Target: a bacterial DUF2314 domain-containing protein.

Target sequence: MKKKNILKFPTQNDSFPFFKEILENGYHVFSMENAKVPDYYPSKFPDYPGVDVQHLHIGDVITIRVFFRIGSSQHVRADGGYLDLEVEHIEGETVFGVILTRLPKELPLQAGDSLEIYPDEILYKSQMTEH

Starting minibinder: SRKLEILTAFMAALIELMMDEQGFRPVSVDVNPNIPEDASPEEILDDFLRQVSEQQEVPEEIVDELRRFARRL

Predicted starting complex, target first:
Amino acid sequence: MKKKNILKFPTQNDSFPFFKEILENGYHVFSMENAKVPDYYPSKFPDYPGVDVQHLHIGDVITIRVFFRIGSSQHVRADGGYLDLEVEHIEGETVFGVILTRLPKELPLQAGDSLEIYPDEILYKSQMTEH
Amino acid sequence: SRKLEILTAFMAALIELMMDEQGFRPVSVDVNPNIPEDASPEEILDDFLRQVSEQQEVPEEIVDELRRFARRL
């Protein structure tokens, strides 16, 4: 696939899986591919370095963006934030990470939970520091 | 519901755009989704933005992006 971004938003008759996921699960992991939607992000594509999964190893720490939707039909809160994950396992280009970030108890994700992460969801790999 | 999906899409879009604008900072918004069942996407957006603007400043360029998004829904 070319690196040129092609905008493809849902029509009013479509429902992207991530909207259904948000309503059912209360969270969504933002993809850098969302920023490839030209009419949505024509000139604001985030300048995150990304990560080549072939250079990831078990024990590495990666960072992702997560959207949370919390609340009731009368009062809805949306939070956007950053999570650090420790790489537990890699199968092909799929990364399985364990959440390191401590999160408020009302959120549907918690430190110690495992997530399946795709390459375009990884913002960067943290640099290891030894003392 | 379709209305909640559309509102959720606007919330997600706003959050992503604001996080990019503020550079690695968390963003939070809080709204009362009291909108007529037959409201159009643009009407849903207008009410959403009205409530958000009471909580924080939203750059006009982000508002413009969200309106383009609404026209596609």

The structures and every effect on binding described here came from computation, not from experiment.

## Design 1: I15Y

Ile15, in the binder's first helix, packed against the target's Phe67 and Ala78. The predicted verdict on I15Y was much weaker binding. No reliable pose emerged, probably because tyrosine was too bulky and polar for this hydrophobic spot.

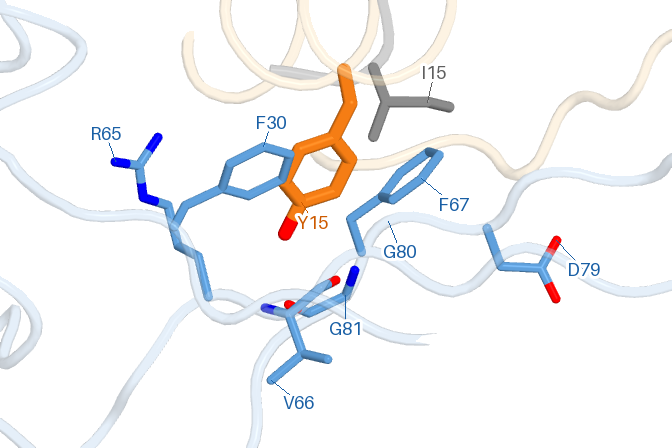
I15Y overlaid on the parent pose near target Phe67 and Asp79, with the old side chain gray, the new one orange and target residues blue. Here and below, any dashes link polar atoms that lie close in one sampled model; the text follows the consensus of the predictions, so the two can differ.

## Design 2: D30E/E61D/F69L

Asp30, on the binder's strand, hydrogen-bonded to target His75. In the third helix, Glu61 formed a salt bridge with target Lys44, and Phe69 packed on target Phe9. With D30E/E61D/F69L, the binder was predicted to bind more tightly, and this became the parent sequence.

Glu30 lay against the target's His75 and Arg77, Asp61 kept the salt bridge, and Leu69 rested on target Tyr40. Binder Asn32 and Arg72 also picked up target His75 and Asp39, respectively. The added contacts may have helped, but no single mutation could be credited.

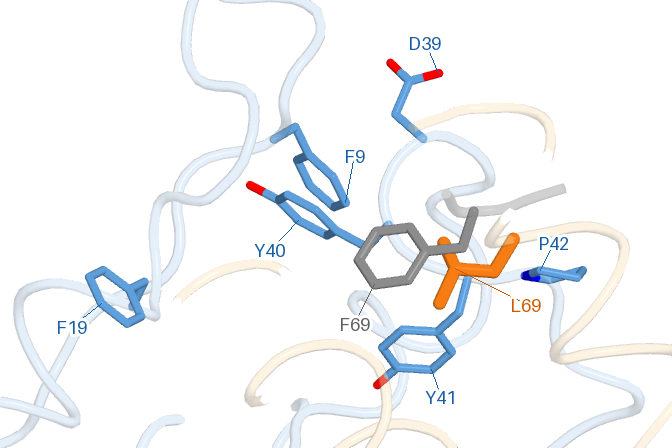
F69L with target Phe9, Asp39 and Tyr40.

## Design 3: L4I

Leu4, early in the binder's first helix, only grazed the target's Phe19, Leu23 and Arg69. What L4I did to predicted binding was reduce it. Ile4 was just as peripheral, but binder Met11 lost target Phe67, and binder Ala12 and Glu16 lost target Phe30. Beta-branching may have nudged the helix, though the local contacts explained little.

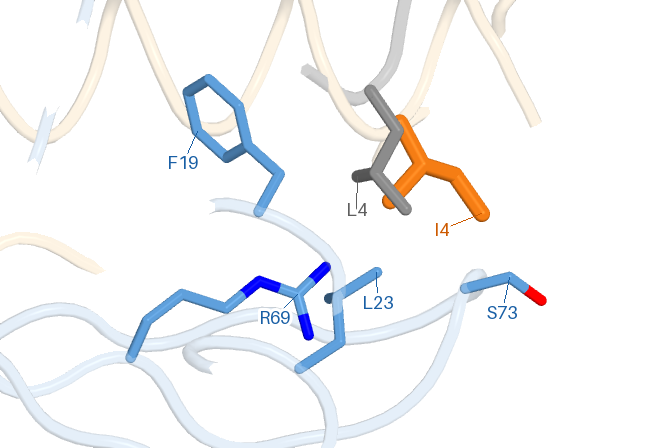
L4I with target Phe19, Leu23, Arg69 and Ser73.

## Design 4: A12T

The binder's Ala12 sat against target Phe30 and Phe67. For A12T, computed binding went sharply downward, with no dependable complex. The aromatic rings likely left room for a methyl group but not for a branched, partly polar side chain.

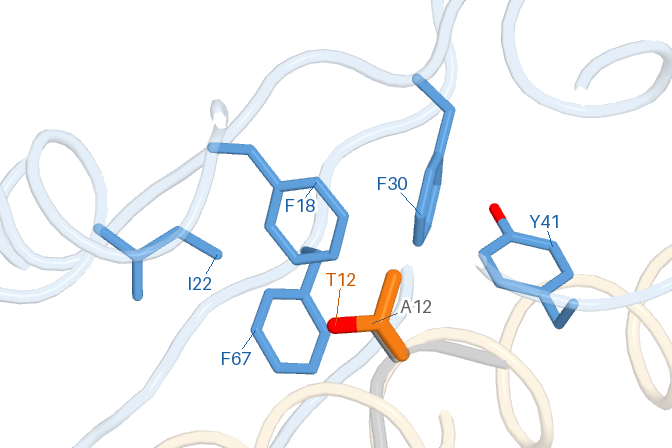
A12T overlaid on the parent pose, with target Phe30 and Phe67.

## Design 5: M11E/M19R/E30D

In the binder's first helix, Met11 touched target Phe67, Val76 and Ala78, while Met19 touched target Arg65, Gly80, Gly81 and Tyr82. Binder Glu30 lay on target His75 and Arg77. With M11E/M19R/E30D in place, the binder was predicted to fall far short of the parent sequence, and it had no convincing pose. Charging two packed methionines was the likeliest cause, since the starting binder had docked with Asp30.

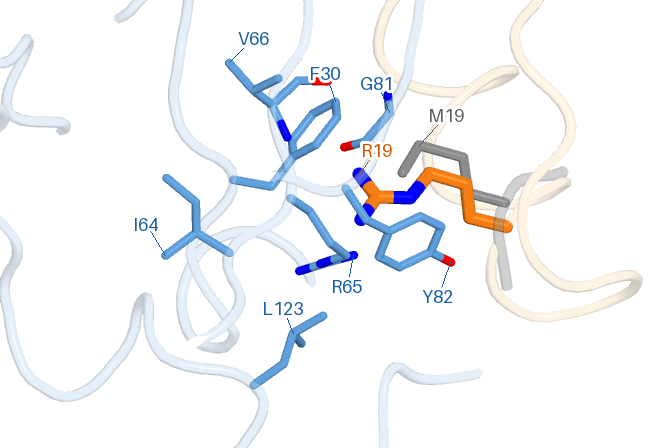
M19R overlaid on the parent pose, with target Arg65, Gly81 and Tyr82.

## Design 6: M19K

This mutation changed only binder Met19, which lay across target Arg65, Gly80, Gly81 and Tyr82. M19K badly hurt predicted binding and left the pose uncertain. Lysine is about as long as methionine, so the trouble was probably a partly buried positive charge beside target Arg65, which would also apply to the arginine in design 5.

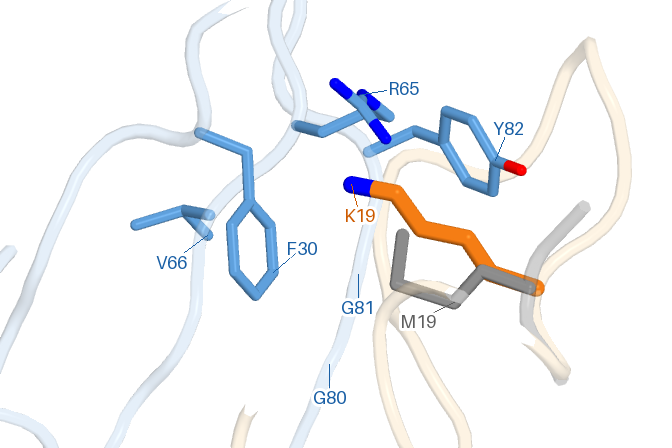
M19K overlaid on the parent pose, with target Arg65, Gly80, Gly81 and Tyr82.

## Design 7: D20E

Asp20, late in the binder's first helix, contacted target Phe45 and Pro46. The computed verdict on D20E was a large loss, without a trustworthy pose. The charge was unchanged, so the extra methylene may have crowded this target loop or misplaced the carboxylate.

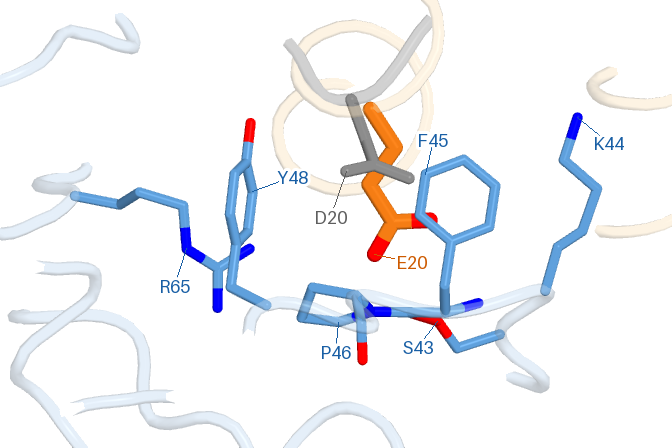
D20E overlaid on the parent pose, with target Phe45, Pro46 and Arg65.

## Design 8: V31S

Val31, on the binder's strand, paired backbone to backbone with target Val76. With V31S, the binder was expected to bind far less tightly, and no clear docking was found. Serine can make the same backbone bonds but favors strands less than valine does, so the pairing may have loosened.

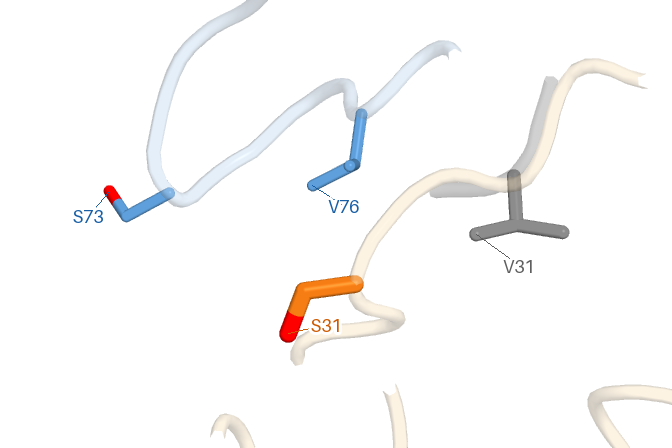
V31S overlaid on the parent pose, with target Ser73 and Val76.

## Design 9: E5G

The binder's Glu5 leaned on target Phe19. E5G greatly reduced predicted binding and gave no reliable complex. Glycine removed the contacting side chain and tends to destabilize helices, and either effect could have mattered.

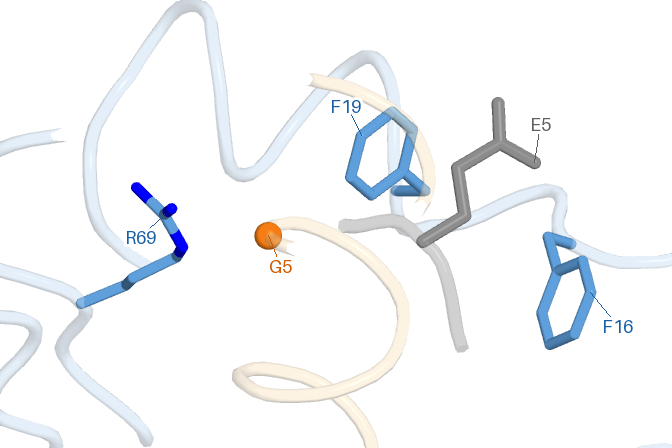
E5G overlaid on the parent pose, with target Phe16, Phe19 and Arg69.

## Design 10: A12V/L17Q/L69I

Binder Ala12 packed on target Phe30 and Phe67, binder Leu17 brushed target Pro42 and Lys44, and binder Leu69 rested on target Tyr40. For A12V/L17Q/L69I, modelled binding dropped steeply, with no credible pose. Valine is shaped like the threonine in design 4, so crowding at position 12 was plausible, though the other mutations could have contributed.

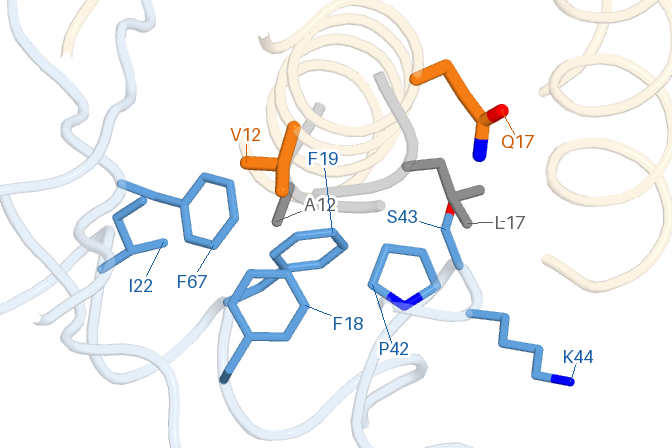
A12V and L17Q with target Pro42, Lys44 and Phe67.

## Design 11: E16D/E30D/D61E

Glu16, in the binder's first helix, packed on target Phe30, hydrogen-bonded to target Tyr41 and formed a salt bridge with target Arg65. Binder Glu30 touched target His75 and Arg77, and binder Asp61 paired with target Lys44. With E16D/E30D/D61E in place, the binder underperformed the parent sequence in the prediction.

Asp16 kept only its salt bridge, Asp30 hydrogen-bonded to target His75 but lost Arg77, and Glu61 had no lasting contact. The loss could have come from any of the three.

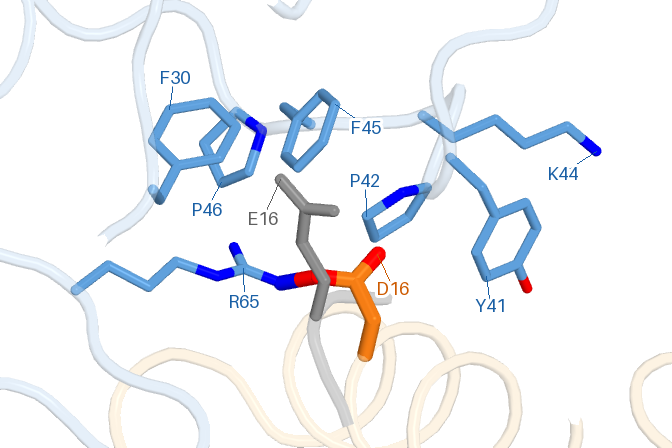
E16D with target Phe30, Tyr41 and Arg65.

## Design 12: P33Q

Pro33, in the loop after the binder's strand, packed on target Gln74 and Val76. P33Q hurt predicted binding. Gln33 made hydrogen bonds to the backbone of target Ser73 and Gln74 but left Val76, and the first helix shed the same aromatic contacts as in design 3. Proline's rigidity and packing may have been worth more than the new bonds.

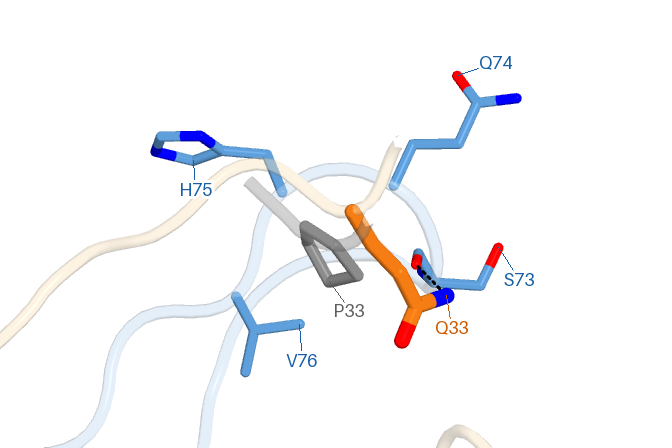
P33Q with target Ser73, Gln74 and Val76.

## Design 13: R2L/R25W/I62D

The binder's Arg2, Arg25 and Ile62 made only glancing contact with target Phe16, Tyr82 and Lys44, respectively. The predicted verdict on R2L/R25W/I62D was much worse binding, with no well-defined pose. Such faint contacts did not explain it, although an aspartate replacing Ile62 might have destabilized the binder's third helix.

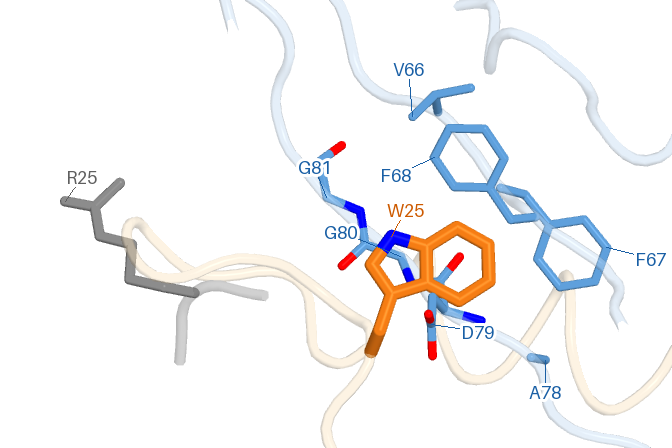
R25W overlaid on the parent pose, with target Phe68, Asp79 and Gly80.

## Design 14: R72I

Arg72, near the end of the binder's third helix, lay against target Asp39. With R72I, the binder was predicted to bind much less tightly and could not be placed reliably. Isoleucine presumably lacked the reach and positive charge that suited this acidic neighbor.

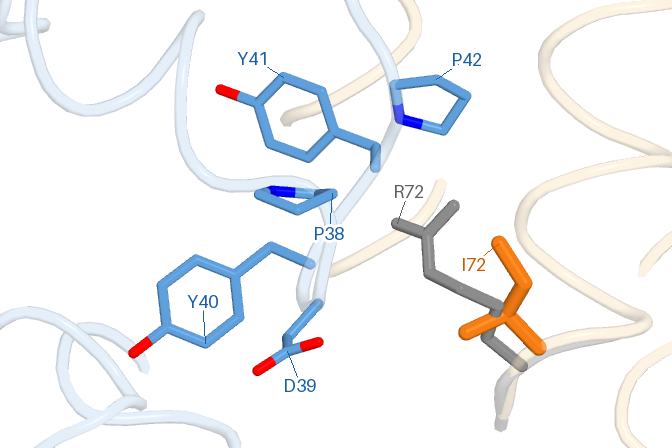
R72I overlaid on the parent pose, with target Asp39 and Tyr40.

## Design 15: P26W

Pro26, at the start of the binder's strand, scarcely reached target Gly80 and Gly81. What P26W did to computed binding was improve it, making this the new parent sequence.

Trp26 spread over the target's Phe68, Asp79, Gly80, Gly81, Leu83, Leu103 and Leu107 and hydrogen-bonded to Asp79. The glycines probably left room for the indole to cover a hydrophobic patch that proline had left unused. Binder Asp20 also gained a salt bridge with target Arg65, while binder Glu21 lost one with target Lys44.

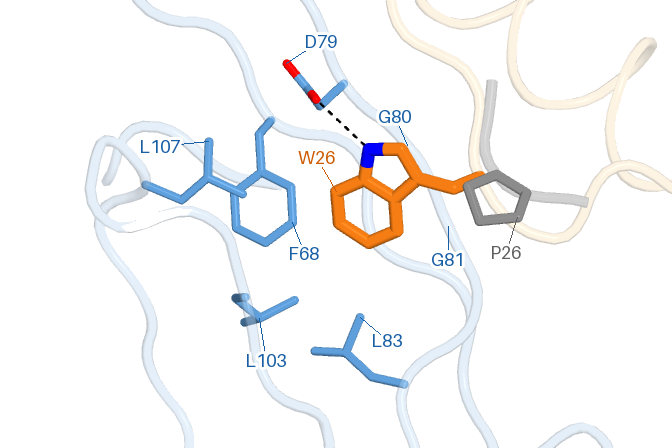
P26W with target Phe68, Asp79, Leu83, Leu103 and Leu107.

## Design 16: N32D

Asn32, just past the binder's strand, hydrogen-bonded to target His75. For N32D, predicted binding hardly moved, and the parent sequence was kept. Asp32 made the same bond, suggesting that either similarly sized polar group would serve.

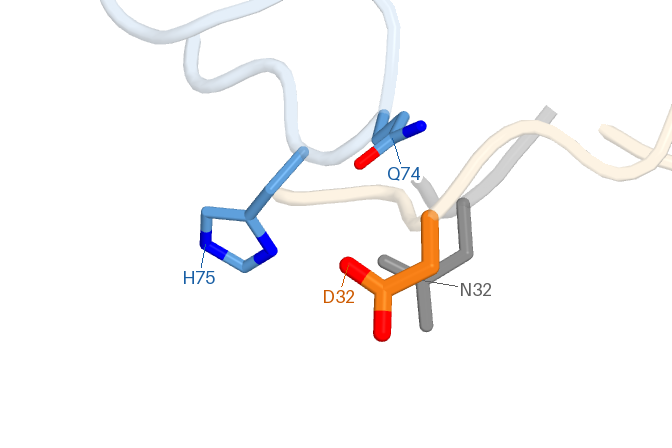
N32D with target Gln74 and His75.

## Design 17: E16M/R25F/S28D

Binder Glu16 bonded to target Tyr41 and Arg65 while packing on Phe30 and Phe45. Binder Arg25 paired with the backbone of target Tyr82, and binder Ser28 hydrogen-bonded to target Asp79. With E16M/R25F/S28D in place, the binder was predicted to perform far below the parent sequence.

Met16 kept the packing but lost both polar bonds. The strand also slipped register: binder Phe25, Val27 and Val29 now paired with target Gly80, Ala78 and Val76, and binder Asp28 reached target His75. Repulsion between Asp28 and target Asp79 may have encouraged the slip, but this was not tested alone.

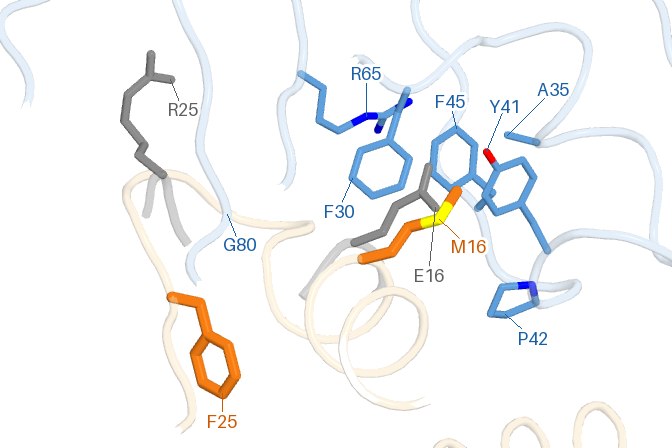
E16M and R25F with target Phe30, Tyr41, Arg65 and Gly80.

## Design 18: E16D

This time only binder Glu16 changed, in its site among target Phe30, Tyr41, Phe45 and Arg65. E16D helped predicted binding and was carried into the parent sequence.

Asp16 no longer packed on target Phe30, but it kept the Tyr41 hydrogen bond, the Arg65 salt bridge and contact with Phe45. No contact was added, so the gain had no obvious explanation; perhaps the shorter side chain paid less to be held still. Design 11 had included this mutation too, but with two others and without Trp26.

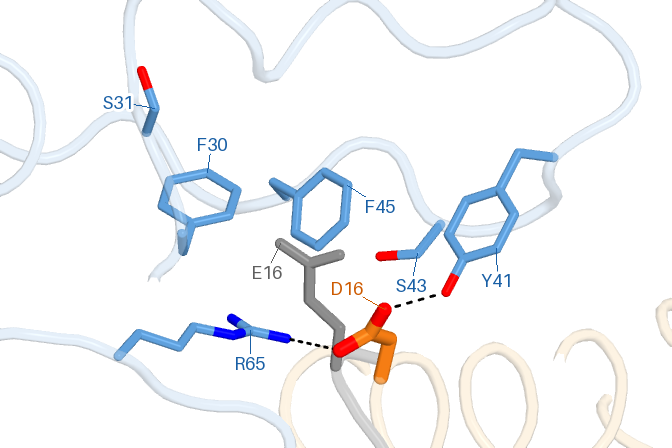
E16D with target Phe30, Tyr41, Phe45 and Arg65.

## Design 19: A13H/D16M/W26N

Binder Ala13 touched target Tyr41 and Pro42, binder Asp16 bonded to target Tyr41 and Arg65, and binder Trp26 covered the patch around target Phe68. The modelled verdict on A13H/D16M/W26N was a large loss of binding.

His13 retained only target Pro42, Met16 traded polar bonds for packing, and Asn26 made no persistent contact. Giving up both the indole and the carboxylate probably accounted for much of the drop.

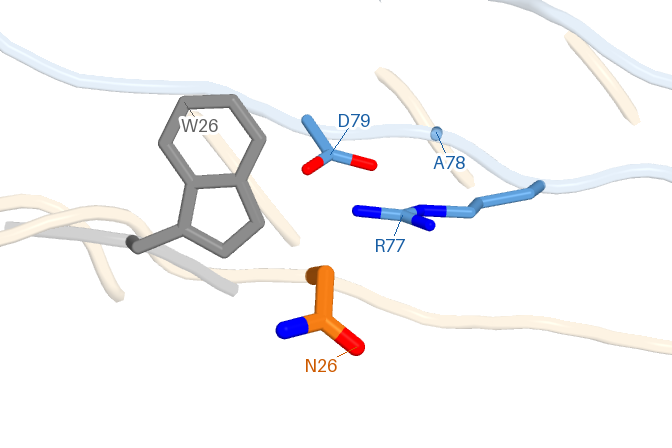
W26N, with the parent binder overlaid on the new pose, near target Arg77, Ala78 and Asp79.

## What the predictions favor

Design 18 was the best overall. It carried E16D/P26W/D30E/E61D/F69L, had a confidently modelled interface, and was predicted to bind far better than the starting binder.

Final sequence: SRKLEILTAFMAALIDLMMDEQGFRWVSVEVNPNIPEDASPEEILDDFLRQVSEQQEVPEDIVDELRRLARRL

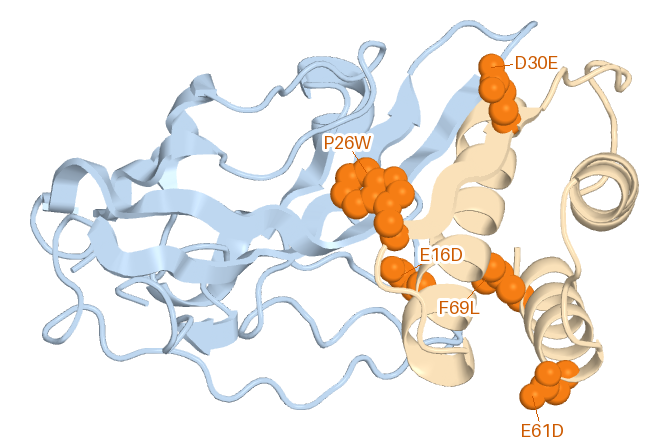
The final complex, with the target pale blue, the binder pale orange and side chains that differ from the start as orange spheres.

The predictions favored a binder strand, from Arg25 to Val31, paired in register with the target's Val76 to Tyr82. Trp26 covered the hydrophobic patch around target Phe68, Leu83, Leu103 and Leu107. At the other end, valine was preferred to serine at binder position 31, and proline to glutamine at 33, while position 32 accepted asparagine or aspartate.

On the binder's first helix, they favored a small Ala12 against target Phe67, with nonpolar Met11, Ile15 and Met19 along the target's strand, and Leu4 and Glu5 left in place. Short acids at 16 and 20 suited target Arg65. On the third helix, Arg72 complemented target Asp39.

The changes to avoid, by these predictions, were extra bulk at binder positions 12 and 15, positive charge at 19, a longer acid at 20, glycine at 5 and loss of the arginine at 72. Methionine at 16 and aspartate at 28 were also suspect, though each was seen only alongside other mutations.